# Nanobody variants against a Rhizobium receiver domain

The target is a response regulator receiver domain-containing protein from Rhizobium.

Target sequence: MSEVAKLDGKKILIVEDEFFLAVDTAQSLEDAGAHVLGPCGNKDEALRILAEHSPSAALLDINLGDGSDFTVAEALAVRGIPFVFMTGYDLELIPPQFAGVARLQKPMRLRQIVDALETII

Starting nanobody sequence: QVQLVESGGGLVQAGGSLRLSCAASERTSSIYDMGWFRQAPGKEREFVAAIRWSGGSTDYADSVKGRFTISRDNNKNTISLQMNSLKPEDTAVYYCAAKLNPYSRPPGRTNIHWGQGTQVTVSS

Predicted structure:
Amino acid sequence: MSEVAKLDGKKILIVEDEFFLAVDTAQSLEDAGAHVLGPCGNKDEALRILAEHSPSAALLDINLGDGSDFTVAEALAVRGIPFVFMTGYDLELIPPQFAGVARLQKPMRLRQIVDALETII
Amino acid sequence: QVQLVESGGGLVQAGGSLRLSCAASERTSSIYDMGWFRQAPGKEREFVAAIRWSGGSTDYADSVKGRFTISRDNNKNTISLQMNSLKPEDTAVYYCAAKLNPYSRPPGRTNIHWGQGTQVTVSS
Repeated sequence: MSEVAKLDGKKILIVEDEFFLAVDTAQSLEDAGAHVLGPCGNKDEALRILAEHSPSAALLDINLGDGSDFTVAEALAVRGIPFVFMTGYDLELIPPQFAGVARLQKPMRLRQIVDALETII
Repeated sequence: QVQLVESGGGLVQAGGSLRLSCAASERTSSIYDMGWFRQAPGKEREFVAAIRWSGGSTDYADSVKGRFTISRDNNKNTISLQMNSLKPEDTAVYYCAAKLNPYSRPPGRTNIHWGQGTQVTVSS
């Protein structure tokens, strides 16, 4: 509610396979003025969207069901698209090339997500 | 194109049961994950239960585990929520939600669709 269109007109890719988080996050970002791409539940869906669209930023779950996979992060980096990792409670190994990428630890609040995205855009 | 219609809400005494249904009014070629959220007066909307299209795996909020069961009728793109052992705290408007396949929609359109909601009231 305090989201005064802070992401107005921004295209945000969401890569998250958990239904409630994907739905809740997508709706919240749209309420903040964003256009959501996805939400995608796996890397193949995300890569297909990236082949056709240029998001302003992305939210990327490190763990997409079968362990840590950085293929999407690499694709975002090559394209110059900023992104934030969503991480679980356990410490997850992030390759050194992404050490500077912001991380949000689940469970996340809407304000945290919006603030992180605003910072990197 | 996709409309979600909930039914089955109503007034029930604590300890009772209700069964909610949500039907898509039009079949699409999209893969759907579907679920239920609820919102009580003055509270934020909260997740209740979800069922995946692929494999049919389910997930539940802790507050409803063991009491609620989500199921899907593959022939009709319909999901149901069997709600047993209802408590006054379960009183809320229940919303069906569907996540569509992101490749089946034009860019700039949401892949999340919501129903209009159905009221569930649990009296003590």

Every statement about binding on this page, structures and outcomes alike, comes from a computed interface prediction and not from a measurement.

## The CDR3 loop, from base to far end

The first variant combines Ala97Lys and Gly108Arg, and it is predicted to leave the hold of the binder on the target looser than in the starting design, which remains the current lead. Both positions are in CDR3, Ala97 near its base and Gly108 towards its far end. The two replacements add long, positively charged side chains where there was almost nothing. The model finds no dependable placement on the target before or after, so there are no contacts to explain the drop.

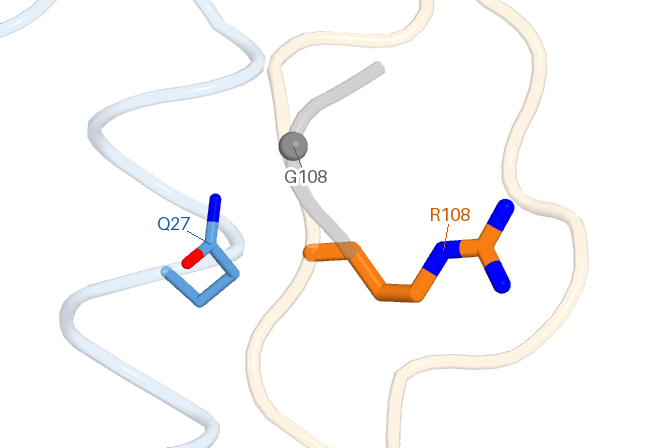
Gly108Arg near the target's Gln27 (blue), with the old side chain in gray, the new one in orange and the old binder laid onto the new pose. The close-ups each come from a single predicted structure, whose polar contacts are dashed; a bond that most other predictions lack is treated as absent in the text.

The next variant is Arg105Ser, in the middle of CDR3. What it does to binding, by prediction, is strengthen it, and it becomes the current lead. The model now settles on a placement, which it could not do with Arg105. Ser105 itself makes no lasting contact with the target, so the gain does not come from a new bond at this position. A plausible inference is that a small, neutral side chain is easier to accommodate here than a long, charged one.

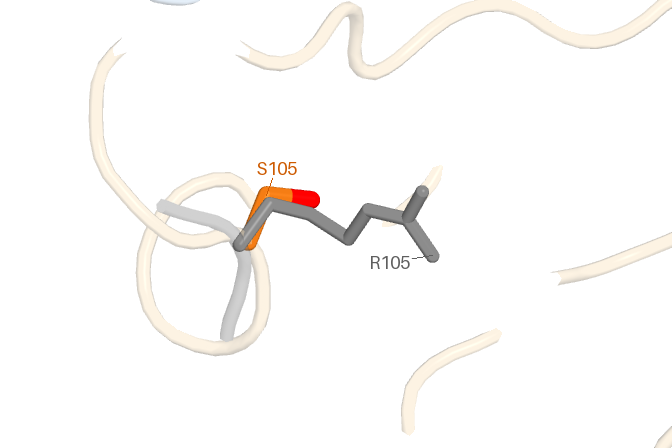
Arg105Ser in CDR3, where no target residue is close enough to be drawn.

Next come Lys99Trp and Thr110Val together. Should both be made, recognition of the target is predicted to deteriorate badly, so the current lead stays. In that lead, the side chain of Lys99 lies against the target's Phe19, Ala22 and Pro39 and hydrogen-bonds to the backbone of Pro39, while Thr110 hydrogen-bonds to the target's Glu30. With both replacements the model loses its placement. Tryptophan lacks lysine's positive charge and valine has no hydroxyl, so lost polar contacts are a likely reason, though the pair cannot be separated.

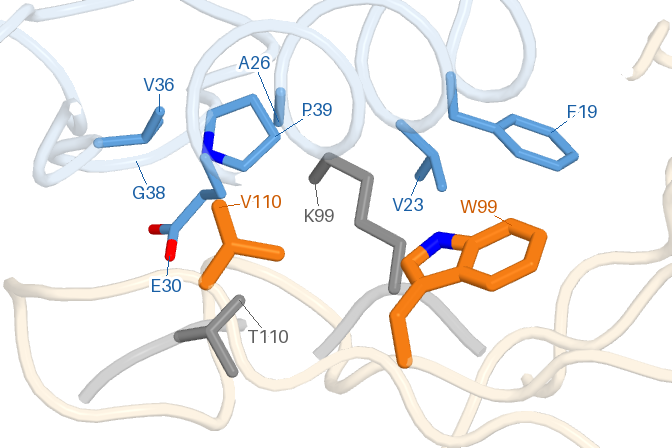
Lys99Trp and Thr110Val, with the target's Phe19, Val23, Ala26, Glu30, Val36, Gly38 and Pro39.

## Asp33 in CDR1

Asp33Pro moves the work to CDR1. The model suggests that it leaves affinity for the target much lower than before, and the current lead is kept. Asp33 rests against the target's Phe19, on a helix. With proline there, no trustworthy placement remains. Proline removes the negative charge and also stiffens the backbone, and either could be responsible.

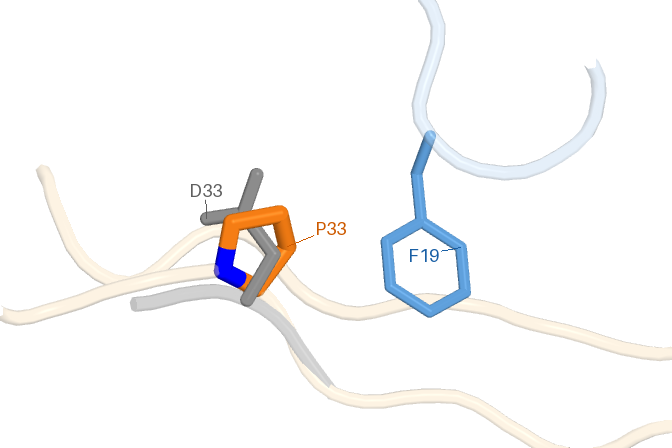
Asp33Pro beside the target's Phe19, with the variant laid onto the earlier design's pose.

Asp33Ser tests the same position with a small polar residue that leaves the backbone freer. It is predicted to leave the binder's hold on the target far looser than the current lead's, which therefore stands. Again the placement is lost, along with the contact to the target's Phe19. Serine and proline have little in common except that neither carries aspartate's negative charge, so the charge itself may matter. The single contact seen at Asp33 does not show how.

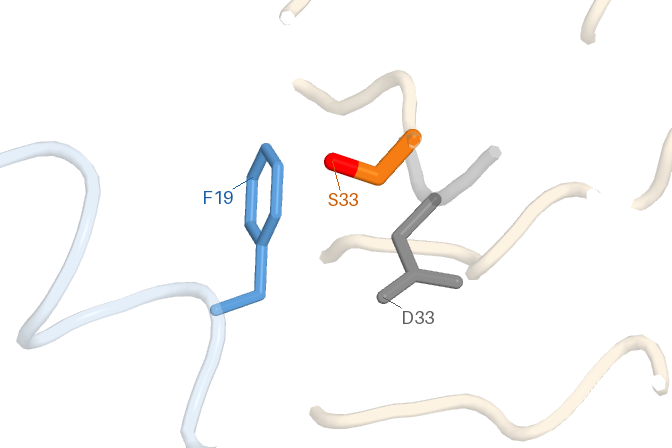
Asp33Ser beside the target's Phe19.

## Back to CDR3: Ala97, Lys99 and the loop's prolines

Ala97Phe puts a large aromatic ring at the base of CDR3. What it does to binding, according to the model, is weaken it severely, and the current lead is unchanged. Ala97 only grazes the target's Phe19 and Val23. Phenylalanine might be expected to enjoy such greasy neighbors, yet the placement disappears. The likely reason is size: the ring may need more room than this spot offers.

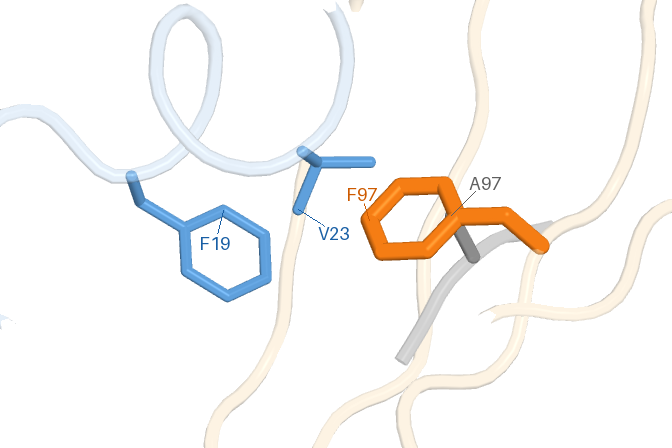
Ala97Phe near the target's Phe19 and Val23.

The next variant pairs Lys99Met with Pro102Tyr. Should both be made, recognition of the target is expected to deteriorate sharply, and the current lead holds its place. Lys99 has the contacts already described with the target's Phe19, Ala22 and Pro39, and Pro102 lies against the target's Glu45. None of this survives in a reliable model. Methionine is long enough to reach a similar area but is uncharged, so it cannot replace lysine's hydrogen bond. Pro102Tyr may share the blame.

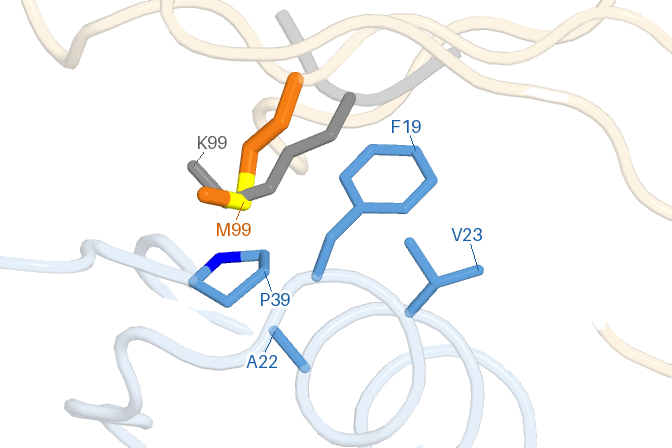
Lys99Met beside the target's Phe19, Ala22, Val23 and Pro39.

Pro107Tyr changes a proline further along the loop. The model suggests that it leaves affinity for the target lower than before, so the current lead remains. Pro107 has only a light touch on the target's His53. Tyr107 keeps that and adds an equally light one on the target's Leu37. Elsewhere, the binder's Asn111 loses its hydrogen bond to the backbone of the target's Gly38, and that loss probably outweighs the small gain.

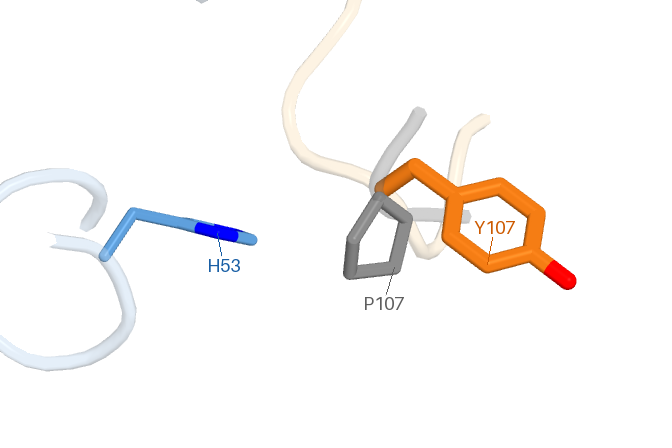
Pro107Tyr near the target's His53.

Ala97Gly returns to the base of the loop, this time making the side chain smaller. The binder's hold on the target is predicted to be much looser than in the current lead, which is retained. Glycine gives up alanine's methyl group, and with it the slight contact with the target's Phe19 and Val23, and the placement is lost. Such a faint contact hardly accounts for so large a drop. Glycine's extra backbone freedom may contribute.

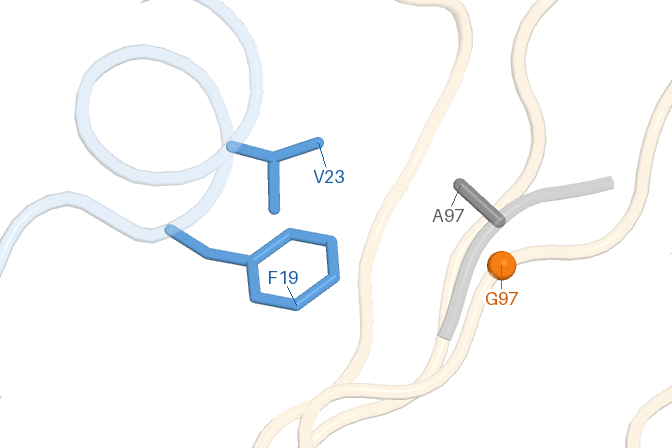
Ala97Gly near the target's Phe19 and Val23.

## Positions 106 to 110, facing the target's helices and loops

Pro106Tyr and Thr110Ser are made together. What they do to binding, as modelled, is strengthen it by a large margin, and both are carried forward in a new current lead. Pro106 had no lasting contact, whereas Tyr106 lightly meets the target's His35. Ser110 keeps the hydrogen bond to the target's Glu30 that Thr110 made, as its hydroxyl allows. Elsewhere, the binder's Pro102 now rests on the target's Gly38 and Ile112 on its Ala26. These added contacts probably help, but the gain cannot be assigned to either replacement alone.

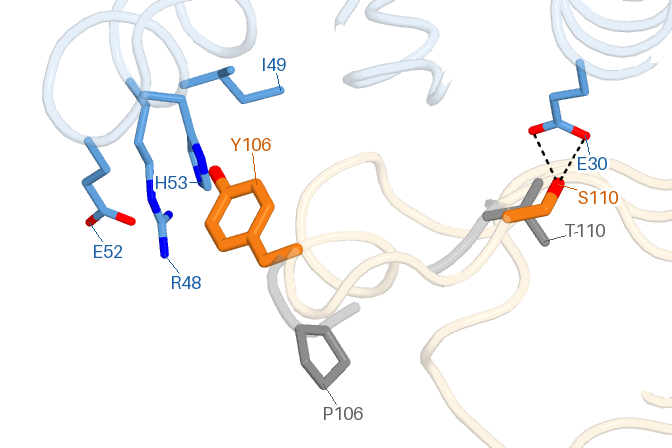
Pro106Tyr and Thr110Ser, with the target's Glu30, Arg48, Ile49, Glu52 and His53.

Gly108Ser is the next variant. Should it be made, recognition of the target is predicted to deteriorate greatly, and the current lead stays. Gly108 brushes the target's His35, while Ser108 has no steady contact at all. The binder's Ile112 also comes away from the target's Ala26. Serine brings a hydroxyl that finds no partner on the target, which may be part of the cost, though the contacts lost are modest for such a large fall.

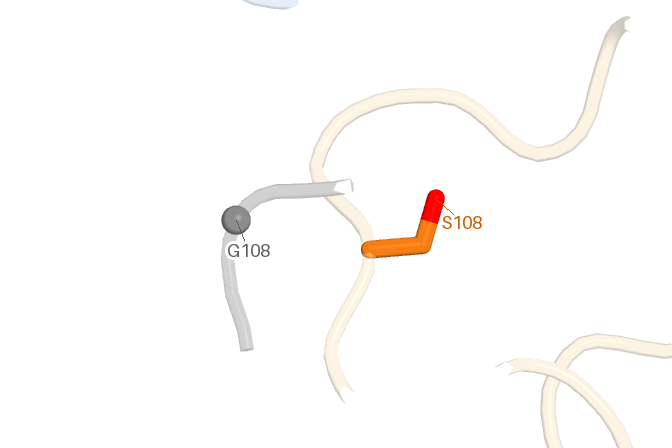
Gly108Ser, with the old binder laid onto the new pose and no target residue close enough to be drawn.

## Position 99 and the loop around the target's Asp17

Lys99Arg is combined with Gly108Ala. The model suggests that the pair leaves affinity for the target higher than before, and both replacements enter the current lead. The pose shifts. The side chain of Arg99 now hydrogen-bonds to the backbone of the target's Glu16 and Asp17 and still lies against Pro39, but it leaves Phe19 and Ala22. Ala108 grazes the target's Leu37 and His53. The binder's Tyr32, in CDR1, gains hydrogen bonds to the side chain of the target's Asp17 and the backbone of its Gly41. In exchange, Pro102 and Tyr103 let go of the target's Glu45, and Pro102 leaves Gly38. The new polar contacts probably outweigh these losses, but the two replacements share the credit.

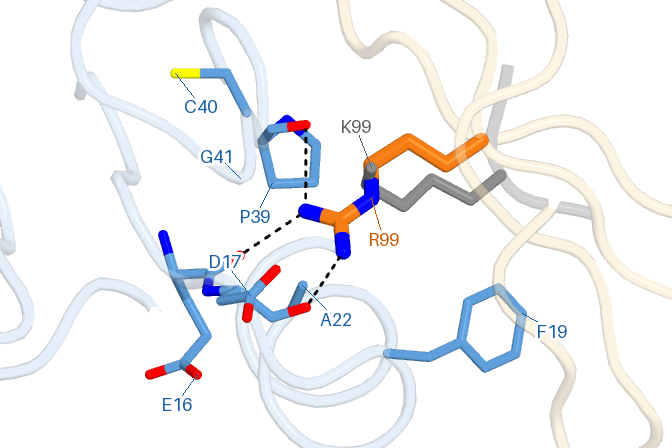
Lys99Arg, with the target's Glu16, Asp17, Phe19, Ala22, Pro39, Cys40 and Gly41.

## The CDR3 side chains around the target's Glu45

Asn101Glu and Arg109Tyr come next. Together they are predicted to leave the binder's hold on the target far looser than the current lead's, so neither is kept. Asn101 lies against the target's Glu45, and Glu101 loses that contact, plausibly because two negative charges repel. Arg109 skims the target's Val36, Leu37 and Gly38, while Tyr109 settles on Val23 instead. The pose shifts, and the binder's Tyr106 loses its contacts with the target's Glu45 and Arg48. The separate effects remain unknown.

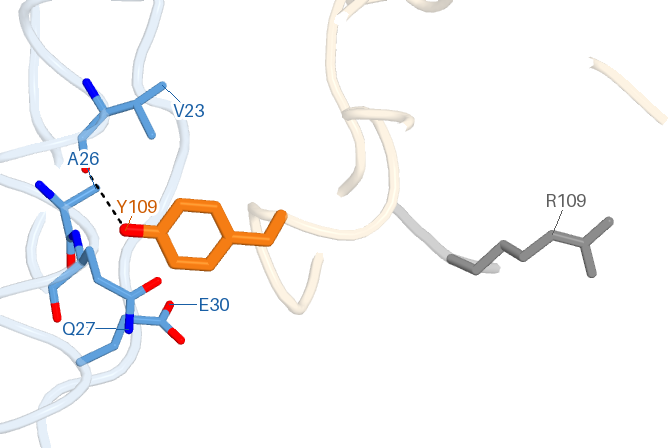
Arg109Tyr near the target's Val23, Ala26, Gln27 and Glu30, with the old binder laid onto the new pose.

Tyr106Asp tests that tyrosine directly. What it does to binding, in the prediction, is weaken it, and the current lead is kept. Tyr106 hydrogen-bonds to the target's Glu45 and lies across Glu45, Arg48 and Ile49, while its backbone hydrogen-bonds to Glu52 and His53. Asp106 holds none of these. Pro102 regains the target's Glu45, but Asn101 leaves it, and Ser110 loses its backbone pairing with Val36. Aspartate lacks the aromatic ring and adds a negative charge near the target's glutamates, a likely double penalty.

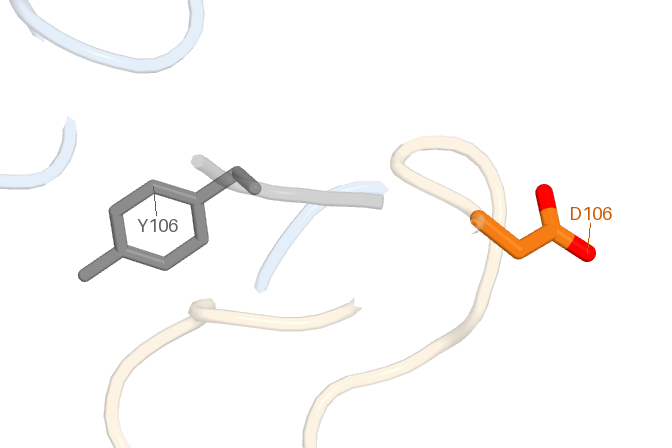
Tyr106Asp, with the old binder laid onto the new pose and no target residue close enough to be drawn.

## The end of CDR3 and its neighbors

Ser110Gln and Ile112Phe are made together. Should they be, recognition of the target is modelled to deteriorate strongly, and the current lead stands. Ser110 pairs backbone to backbone with the target's Val36 and rests on it, but Gln110 has no steady contact. Phe112 keeps Ile112's contacts with the target's Val23 and Pro39 and adds Phe19 and Ala22. Even so, the pose shifts and Tyr106 loses the target's Glu45. The extra greasy contact seems not to repay what the bulkier pair disturbs.

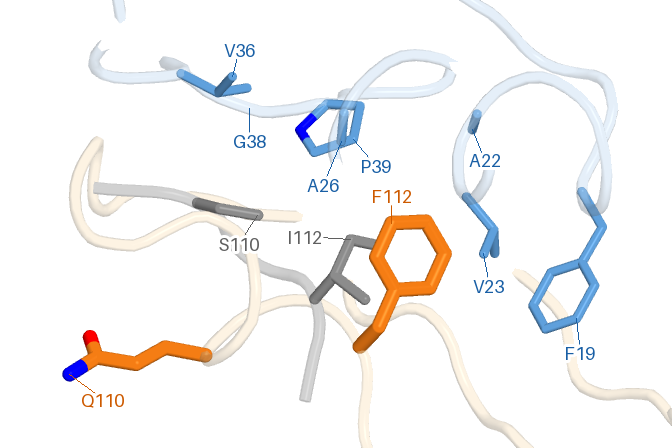
Ser110Gln and Ile112Phe, with the target's Phe19, Ala22, Val23, Ala26, Val36, Gly38 and Pro39.

Gly35Trp, in CDR1, is joined by Ile112Tyr. The model suggests that they leave affinity for the target far lower than before, and the current lead is unchanged. Gly35 merely skims the target's Phe19, and Ile112 lies against Val23 and Pro39. With two large aromatic side chains in their place, the model finds no dependable placement. Crowding is the likely reason, with no way to say which replacement causes more of it.

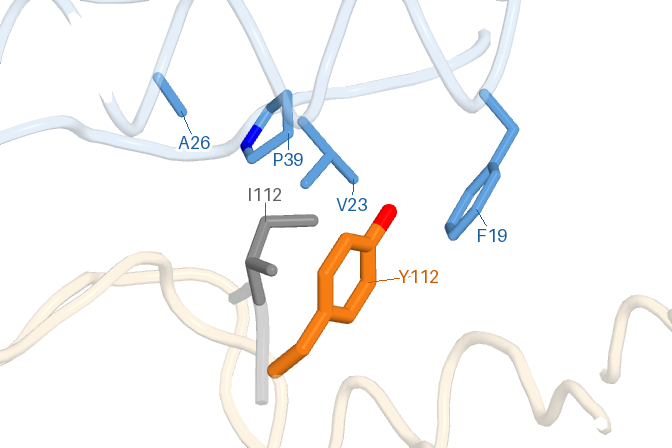
Ile112Tyr near the target's Phe19, Val23, Ala26 and Pro39.

The next variant carries Arg99Tyr and Ser105Asn. It is predicted to leave the binder's hold on the target much looser than the current lead's, so both are dropped. Arg99 supplies the hydrogen bonds to the backbone of the target's Glu16 and Asp17, and Ser105 just reaches Glu52. The placement vanishes with the pair. Tyrosine is neutral and shorter than arginine, which may cost those bonds, but Ser105Asn could also contribute.

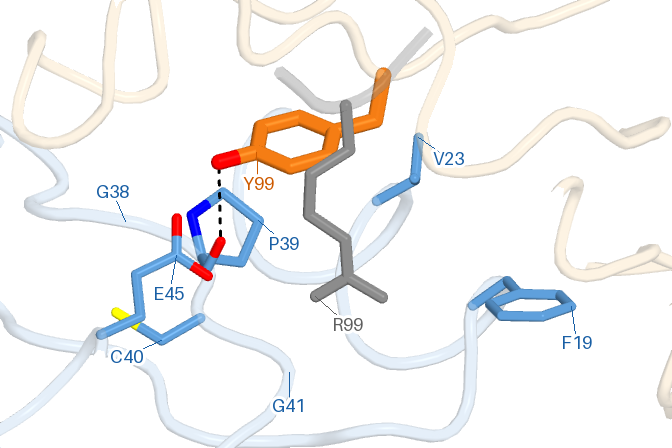
Arg99Tyr, with the target's Phe19, Val23, Gly38, Pro39, Cys40, Gly41 and Glu45.

## The final complex

The best design overall is the lead set by Lys99Arg and Gly108Ala, which also carries Arg105Ser, Pro106Tyr and Thr110Ser. Its predicted binding is far better than the starting design's, and the model is confident of its interface.

Final nanobody sequence: QVQLVESGGGLVQAGGSLRLSCAASERTSSIYDMGWFRQAPGKEREFVAAIRWSGGSTDYADSVKGRFTISRDNNKNTISLQMNSLKPEDTAVYYCAARLNPYSSYPARSNIHWGQGTQVTVSS

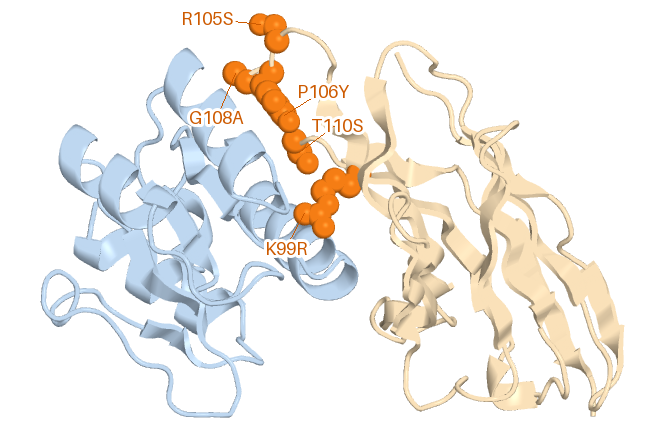
The whole final complex, with the target in pale blue, the binder in pale orange and the side chains that differ from the start as orange spheres.

## What this target wants from a binder

At position 99 the predictions favor a long, positively charged side chain. Lysine and arginine both give a modelled interface, while tryptophan, methionine and tyrosine fail, each alongside another replacement. Arg99 works near the target's Glu16 and Asp17, where the binder's Tyr32 and Arg52 also bond, Arg52 through a salt bridge with Asp17.

At 106 they favor tyrosine, which combines a ring with a hydroxyl against the target's Glu45, Arg48 and Ile49. Aspartate does worse there on its own. Near Glu45, added negative charge looks unwise, and Asn101Glu fits that view without proving it.

The target's Phe19, Val23 and Pro39 form a greasy patch met by the binder's Phe37 and Ile112, among others. The predictions favor compact side chains around it: alanine at 97, where both phenylalanine and glycine fail alone, and probably isoleucine at 112. Asp33 is best left alone, although its contacts do not fully say why.

Further along CDR3, small residues do well at 105, 108 and 110, but size is not everything, since Gly108Ser fails alone. Ser110 and Asn111 pair through their backbones with the target's Val36 and Gly38, so replacements that disturb this stretch are a risk. One open question is the binder's Asp59, which sits near the like-charged Glu18 of the target and has not been varied.